# Residue replacements in a minibinder against a DUF2294 protein

The target is a DUF2294 domain-containing protein from Solirubrobacterales.

Target sequence: MSSAQPAAPDRGSPRSAIANAVVRLHAEHYGRGPTRARAHLGDDHVLVVLEDVLTVAERTLVRHGHGDKVKAARESFNDALRGEFVAAVEGIIGRRVRACLCQLHLEPEVAMELFMLEPAA

Starting binder sequence: MDEELEERVRETLERIADESEDFRSFMKRAIEFYKEFFSDNEDIEDEEIFADLLPEAVKEFLRRRRR

Structure prediction before any mutation:
Amino acid sequence: MSSAQPAAPDRGSPRSAIANAVVRLHAEHYGRGPTRARAHLGDDHVLVVLEDVLTVAERTLVRHGHGDKVKAARESFNDALRGEFVAAVEGIIGRRVRACLCQLHLEPEVAMELFMLEPAA
Amino acid sequence: MDEELEERVRETLERIADESEDFRSFMKRAIEFYKEFFSDNEDIEDEEIFADLLPEAVKEFLRRRRR
């Protein structure tokens, strides 16, 4: 019934490269990256799921009732960095990204970055 | 094997899309469902089912709103 524990990442996998690039971009601009990131690739999309995203300072603000400001700041930051996220994904998979849809949720603390790919043409 | 799970995830995401006013609300609820359904001890293979179906729901959400 249950499958074996997760296998090693795919060899030469764009999944790992994308997850690492996204984590590095977060770390570069926030000083700290999410501690868990997984990339999922499909025929027309890339979904990156990020957990443990908030810095200590941000978590302190959330605890003191300022979660709305933390969320808004993260959304502005993601909006400002959208081009860098898109460029990293395009460079890794060799396909154009037609949309980047990012959402951070605080409880539970999860961020999802969805990259919709242009059809091969 | 996982047809029941896949169907439940698809139906839930479609319901969320129908009930959501905008993309932000849709994604907020999709993330809540993700964590509720795939708790810390969930199988990674089950997570991939969600990951495959979420983009389909997003496309349907956006297509529906163009009417």

All structures and binding effects described here are computed predictions, not measurements.

## K35Y + I44F + E45Y

In the binder's second helix, K35 forms a salt bridge with target E51 and rests against target P108 and V110. I44 and E45, in its third helix, make no lasting contact.

The candidate ranks about level with the starting binder, which remains the parent sequence. Y35 keeps only target P108, F44 meets target R15, R38 and H40, and Y45 stays unengaged. The new aromatic contacts may offset the lost salt bridge.

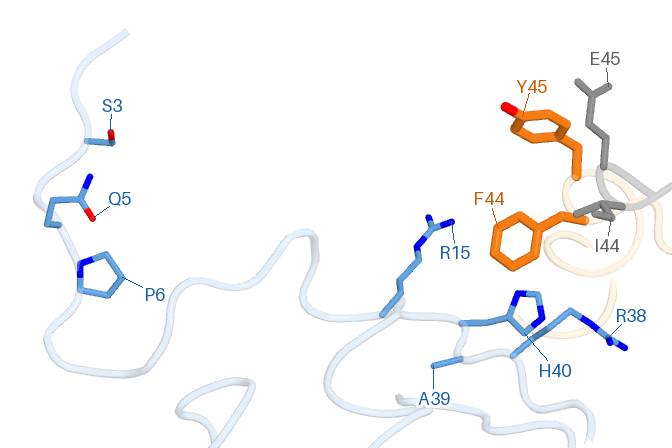
I44F and E45Y with target R15, R38 and H40; old side chains are gray, new ones orange and target residues blue. Dashes in these pictures mark polar contacts in a single prediction; a bond that most other predictions lack is treated as absent in the text.

## Y34S + I44A + K59L

Binder Y34, in helix 2, lies against target V49 and M112, while I44 has no regular partner. K59, in helix 3, pairs with target D44 and touches target M116.

This candidate ranks far lower and cannot be placed reliably on the target. Removing both an aromatic ring and a charge pair probably costs too much.

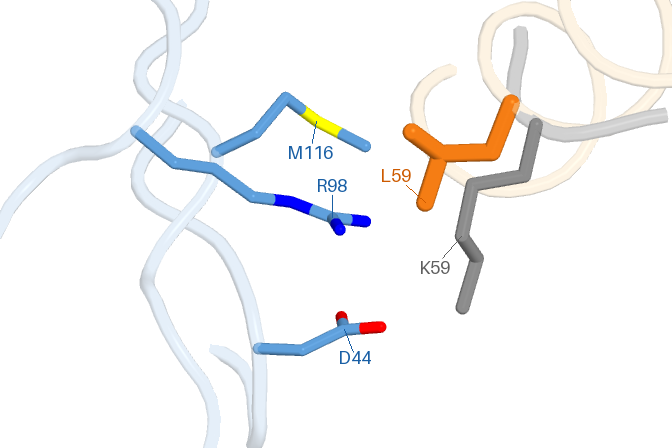
K59L, overlaid on the parent's pose, with target D44, R98 and M116.

## R24P + P55A + K59R

R24, early in binder helix 2, forms a salt bridge with target E75. In helix 3, P55 touches target H45 and L114, and K59 engages target D44 and M116.

The candidate ranks higher and becomes the parent sequence. P24 grazes target Q103, A55 keeps target H45, and R59 preserves the bridge to target D44, although binder F50 loses target M112. These sparser contacts do not explain the gain. The backbone may benefit, since proline is tolerated near the start of a helix but disrupts its middle, where alanine fits well.

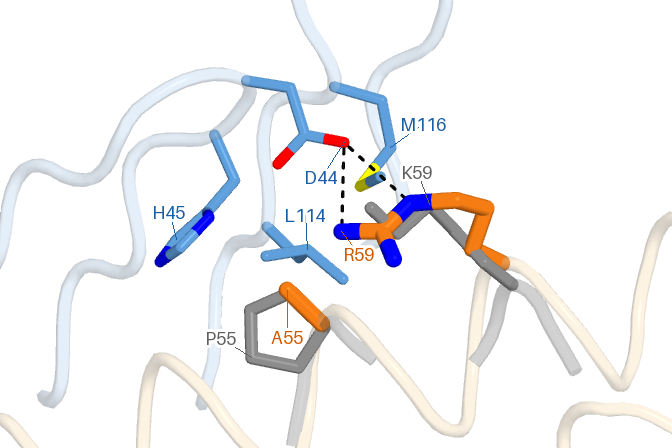
P55A and K59R with target D44, H45, L114 and M116.

## K28Y + I31Q

Both positions lie in binder helix 2, where K28 touches target H105 and I31 nestles among target Q103, H105, V110 and M112.

The pair ranks lower than the parent sequence. Y28 and Q31 keep those neighbors, and Q31 adds a hydrogen bond to the backbone of target Q103. Elsewhere, binder E32 loses a hydrogen bond to target H105, and binder E42 pairs with target R36 but approaches the like-charged target E51. Burying a polar amide may cost more than its hydrogen bond repays.

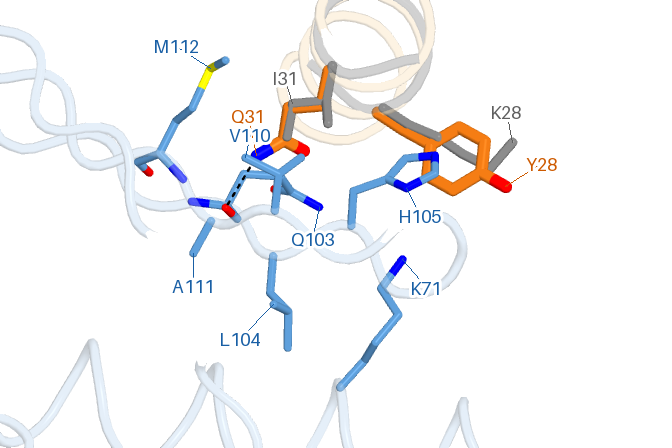
K28Y and I31Q with target Q103, H105, V110 and M112.

## E32S + A55S

Binder E32, in helix 2, hydrogen-bonds to target H105, and A55 sits against target H45.

With both serines, the design ranks far lower, and its placement is uncertain. Serine may be too short to stand in for glutamate, and it favors helices less than either original residue.

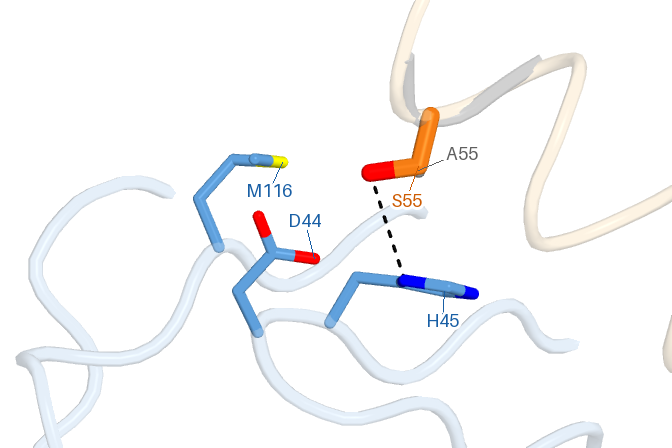
A55S with target D44, H45 and M116.

## P24W + M27H + I31L

Along binder helix 2, P24 brushes target Q103, M27 contacts target Q103 and M112, and I31 shares those partners while also reaching target H105 and V110.

The result ranks far lower, with no dependable model of the complex. Bulky tryptophan or polar histidine could disturb this face, but the three effects cannot be separated.

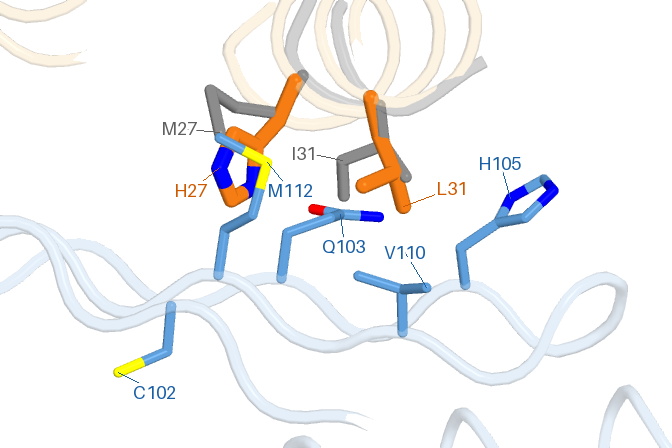
M27H and I31L with target Q103, H105, V110 and M112.

## P24I + E48Q

Binder P24 has only slight contact with target Q103, whereas E48, in helix 3, forms a salt bridge with target R15.

The candidate ranks far lower, and its contacts cannot be assigned. Glutamine has nearly the shape of glutamate without the charge, so the lost bridge is a plausible cause, though removing proline may also matter.

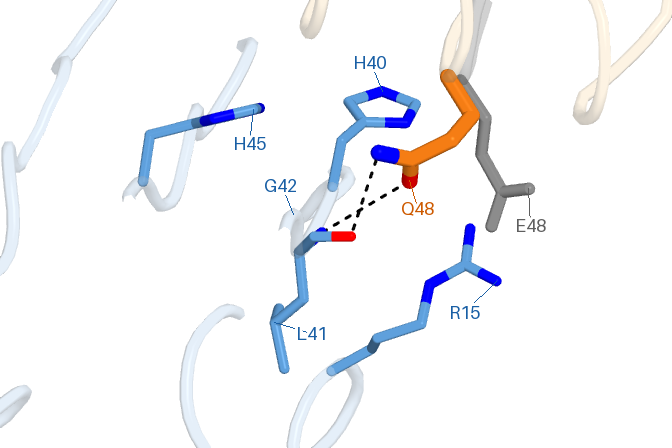
E48Q with target R15, H40 and H45.

## E32L + L54K + A55K

Binder E32 hydrogen-bonds to target H105. In helix 3, L54 rests on target L47 and A55 on target H45.

These replacements rank far lower and yield no trustworthy arrangement. The lysines would bring charge to a largely nonpolar stretch of target strands, where shedding their surrounding water is probably costly.

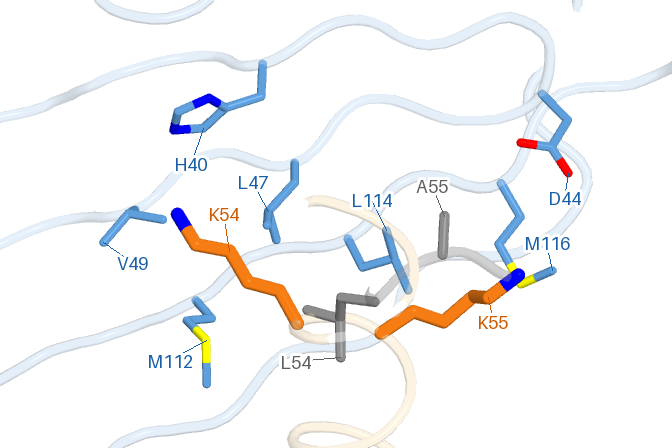
L54K and A55K with target L47, V49, L114 and M116.

## K35M + R59L

Binder K35 and R59 form salt bridges with target E51 and D44, respectively, and K35 also touches target P108 and V110.

Far lower is where this candidate ranks, with no clear binding mode predicted. Neither new side chain can pair with an acid, so losing one or both bridges may be responsible.

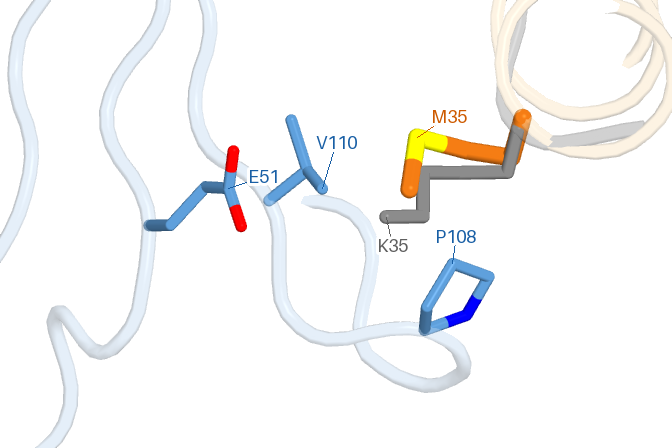
K35M with target E51, P108 and V110.

## M27F + I31H

Binder M27 and I31 sit a helical turn apart, and both contact target Q103 and M112.

The design ranks far lower, and its position on the target is unresolved. Two rigid rings, one of them polar, may fit this surface less well than aliphatic chains.

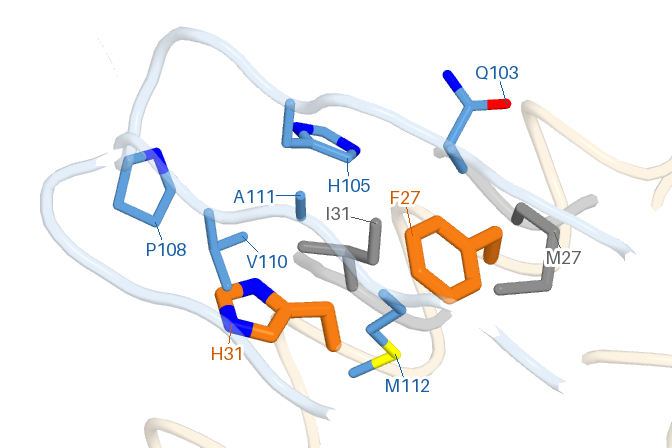
M27F and I31H with target Q103, H105, V110 and M112.

## I31Y + A51N

Binder I31 fills the space beside target V110 and M112, while A51, in helix 3, lies against target H40 and L47.

This combination ranks far lower and gives no reliable contacts. Both replacements add size and polarity at close approaches, which suggests crowding.

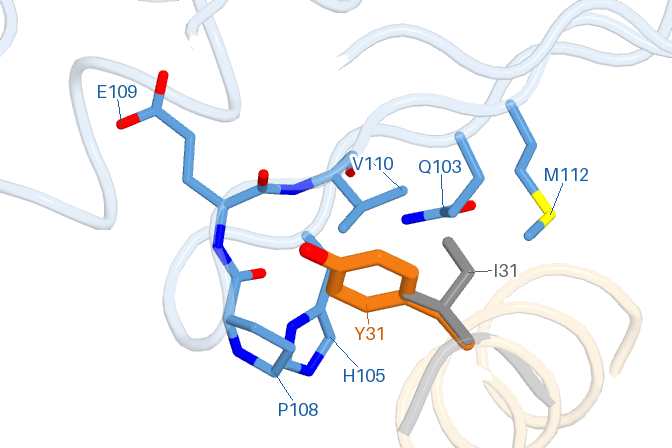
I31Y, overlaid on the parent's pose, with target Q103, H105, V110 and M112.

## L13F + K28R + Y34L

L13, in binder helix 1, has no consistent target partner, and K28 touches target H105. Y34 hydrogen-bonds to target R38 and covers target V49, V110 and M112.

The candidate ranks far lower, without a well-defined complex. Leucine lacks tyrosine's reach and hydroxyl group, a likely handicap, although F13 could also disturb the binder's fold.

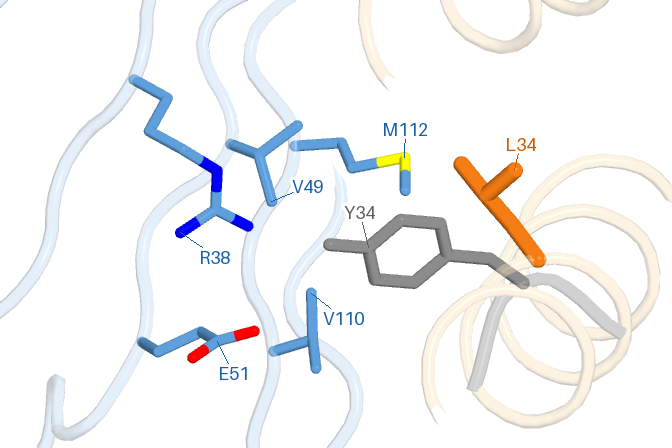
Y34L, overlaid on the parent's pose, with target R38, V49, V110 and M112.

## P24A + E32D + Y34S

In binder helix 2, P24 skims target Q103, E32 hydrogen-bonds to target H105, and Y34 spans target R38 and the neighboring nonpolar patch.

Together the replacements rank far lower and leave the binder's placement in doubt. Each candidate lacking Y34 has fared similarly, which suggests that the ring matters, though none changes it alone.

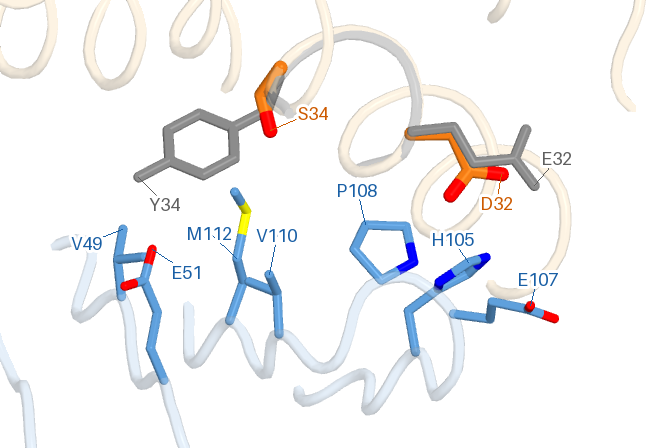
E32D and Y34S, overlaid on the parent's pose, with target V49, H105, V110 and M112.

## P24K + E48Y

Binder P24 lightly meets target Q103, and E48 pairs with target R15.

This pair ranks far lower, and no convincing complex emerges. Tyrosine probably cannot make up for the missing negative charge, although the loss of proline again clouds the interpretation.

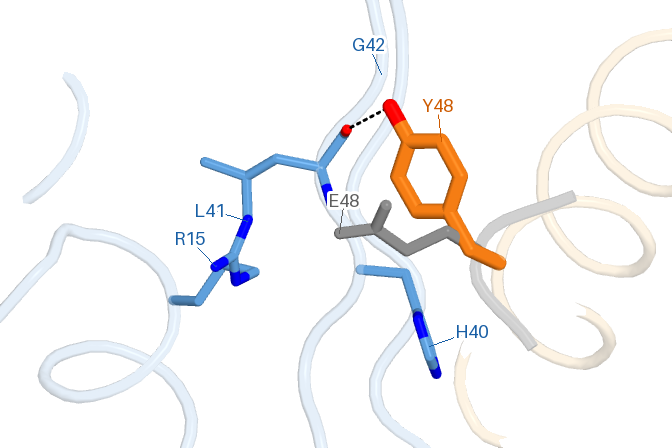
E48Y with target R15, H40 and L41.

## E48M + A51Q

On adjacent turns of binder helix 3, E48 bridges to target R15 and A51 contacts target H40 and L47.

The candidate ranks far lower, with uncertain geometry. P24 is retained here, so the likely causes are the lost charge, the extra bulk at position 51, or both.

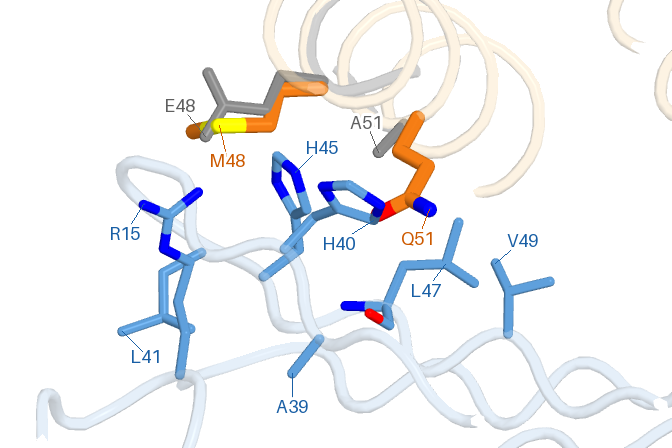
E48M and A51Q, overlaid on the parent's pose, with target R15, H40 and L47.

## K35V + D52E

Binder K35 pairs with target E51 and lies along target P108 and V110. D52, in helix 3, hydrogen-bonds to target H45.

Ranking higher, this candidate becomes the parent sequence. V35 contacts target H105, P108 and V110, while E52 touches target H45 without the hydrogen bond. Helix 2 also adjusts: P24 gains a backbone hydrogen bond to target Q103, K28 reaches the same residue, M27 trades target M112 for L101, and E32 leaves target H105. A compact nonpolar residue at position 35 may seat the helix better, though E52 could share the credit.

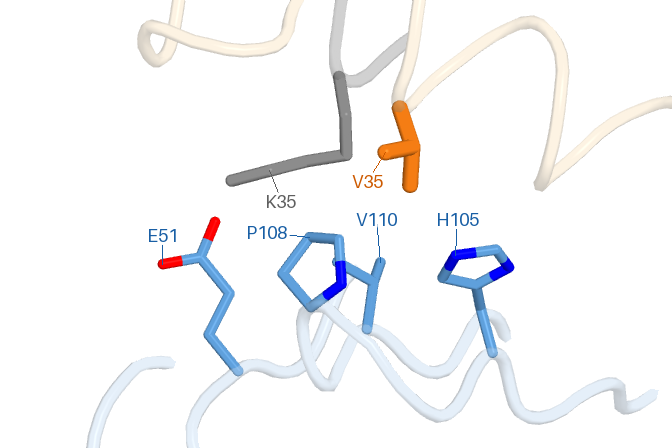
K35V with target E51, H105, P108 and V110.

## E7R + I44D

Binder E7, in helix 1, makes no persistent target contact. In the present parent sequence, I44 leans on target R38 and H40.

The ranking is essentially unchanged, so the parent sequence stays. R7 remains unengaged, and D44 exchanges the old contacts for a salt bridge with target R15, apparently an even trade.

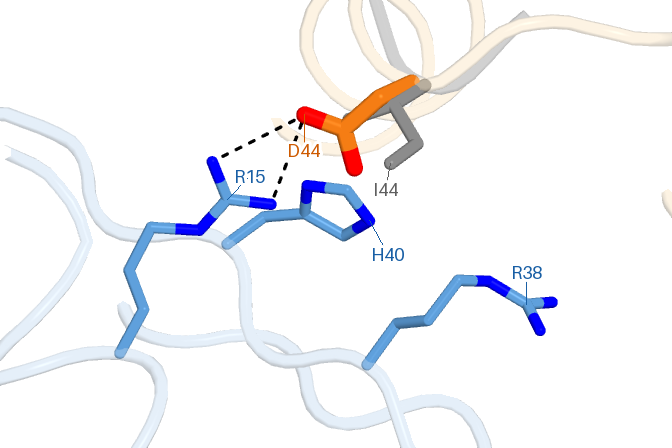
I44D with target R15, R38 and H40.

## E47R + L62D

In binder helix 3, E47 forms a salt bridge with target R38, hydrogen-bonds to target H40 and touches target V49. L62 only just reaches target R98.

The design ranks far lower. D62 gains a salt bridge with target R98, but R47 merely brushes target H40. Binder Y34 also loses its hydrogen bond to target R38, and binder F50 loses a contact with target M112 that it had regained. A positive charge facing target R38 probably unsettles the whole neighborhood.

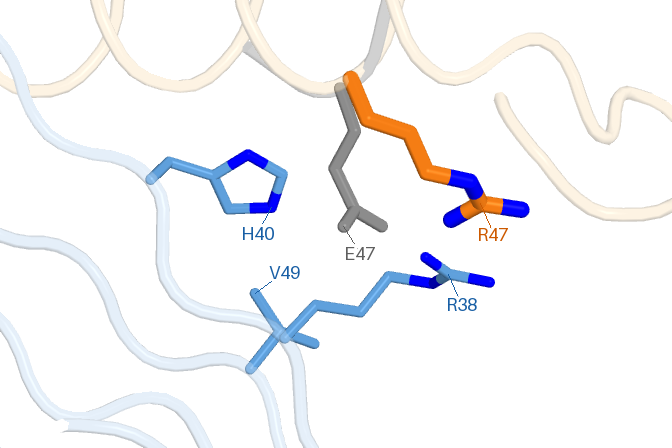
E47R with target R38, H40 and V49.

## F23T + I31L

F23, early in binder helix 2, rests on target L101. I31 contacts target Q103, H105, V110, A111 and M112.

This candidate ranks higher, and both replacements are kept. T23 still touches target L101, and L31 exchanges target A111 for L104. Binder E47 lies less closely against target R38 but retains the salt bridge. Leucine may suit the site and the helix better, or threonine may stabilize the helix's start. The earlier decline with P24W + M27H + I31L may therefore reflect the other two replacements, or the different parent sequence.

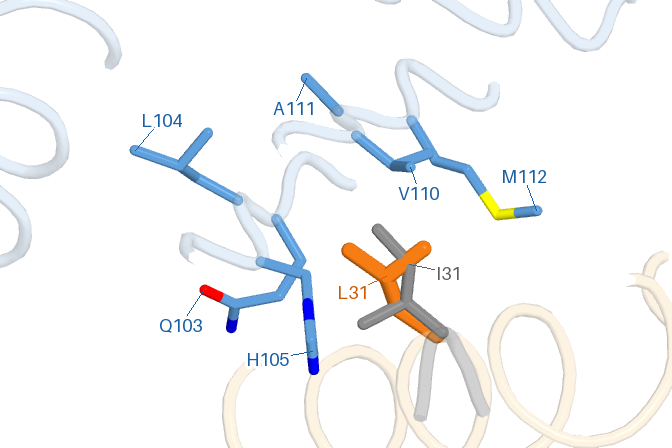
I31L with target Q103, L104, H105, V110 and M112.

## F23T + R24P + I31L + K35V + D52E + P55A + K59R

The best design carries these seven replacements. It ranks far higher than the starting binder, and its interface is predicted with confidence.

Final sequence: MDEELEERVRETLERIADESEDTPSFMKRALEFYVEFFSDNEDIEDEEIFAELLAEAVREFLRRRRR

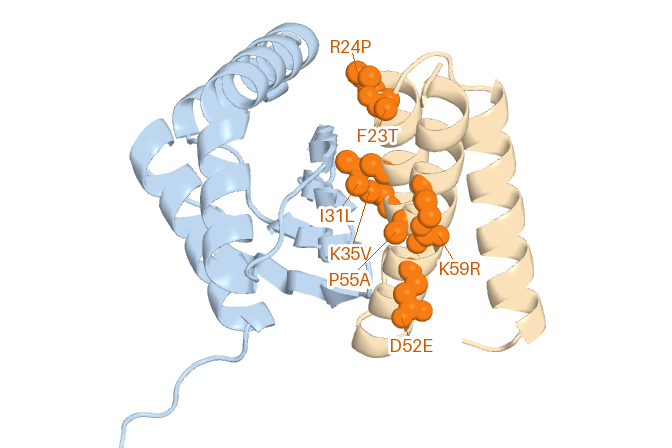
The final complex, with the target pale blue, the binder pale orange and side chains that differ from the start as orange spheres.

## What the target wants from a binder

The predictions favor two helices laid across the target's strands, with a nonpolar center and charge pairs around it. Because replacements come in groups, the preference at each position is an inference.

On binder helix 2, they favor methionine at 27, aliphatic leucine at 31, tyrosine at 34 and compact valine at 35, together covering target V49, L101, Q103, H105, V110 and M112. Threonine and proline suit positions 23 and 24. On helix 3, small alanines fit at 51 and 55, while nonpolar F50, L54 and V58 cover target L47, M112, L114 and M116. Acidic residues at binder 47 and 48 meet target R38 and R15, and a basic residue at 59 meets target D44. Binder position 44 appears tolerant, and the salt bridges from 24 and 35 are dispensable.

The predictions disfavor polar or aromatic residues at binder 31, loss of Y34, larger side chains at 51, lysines at 54 and 55, and removal or reversal of the charges at 47, 48 and 59.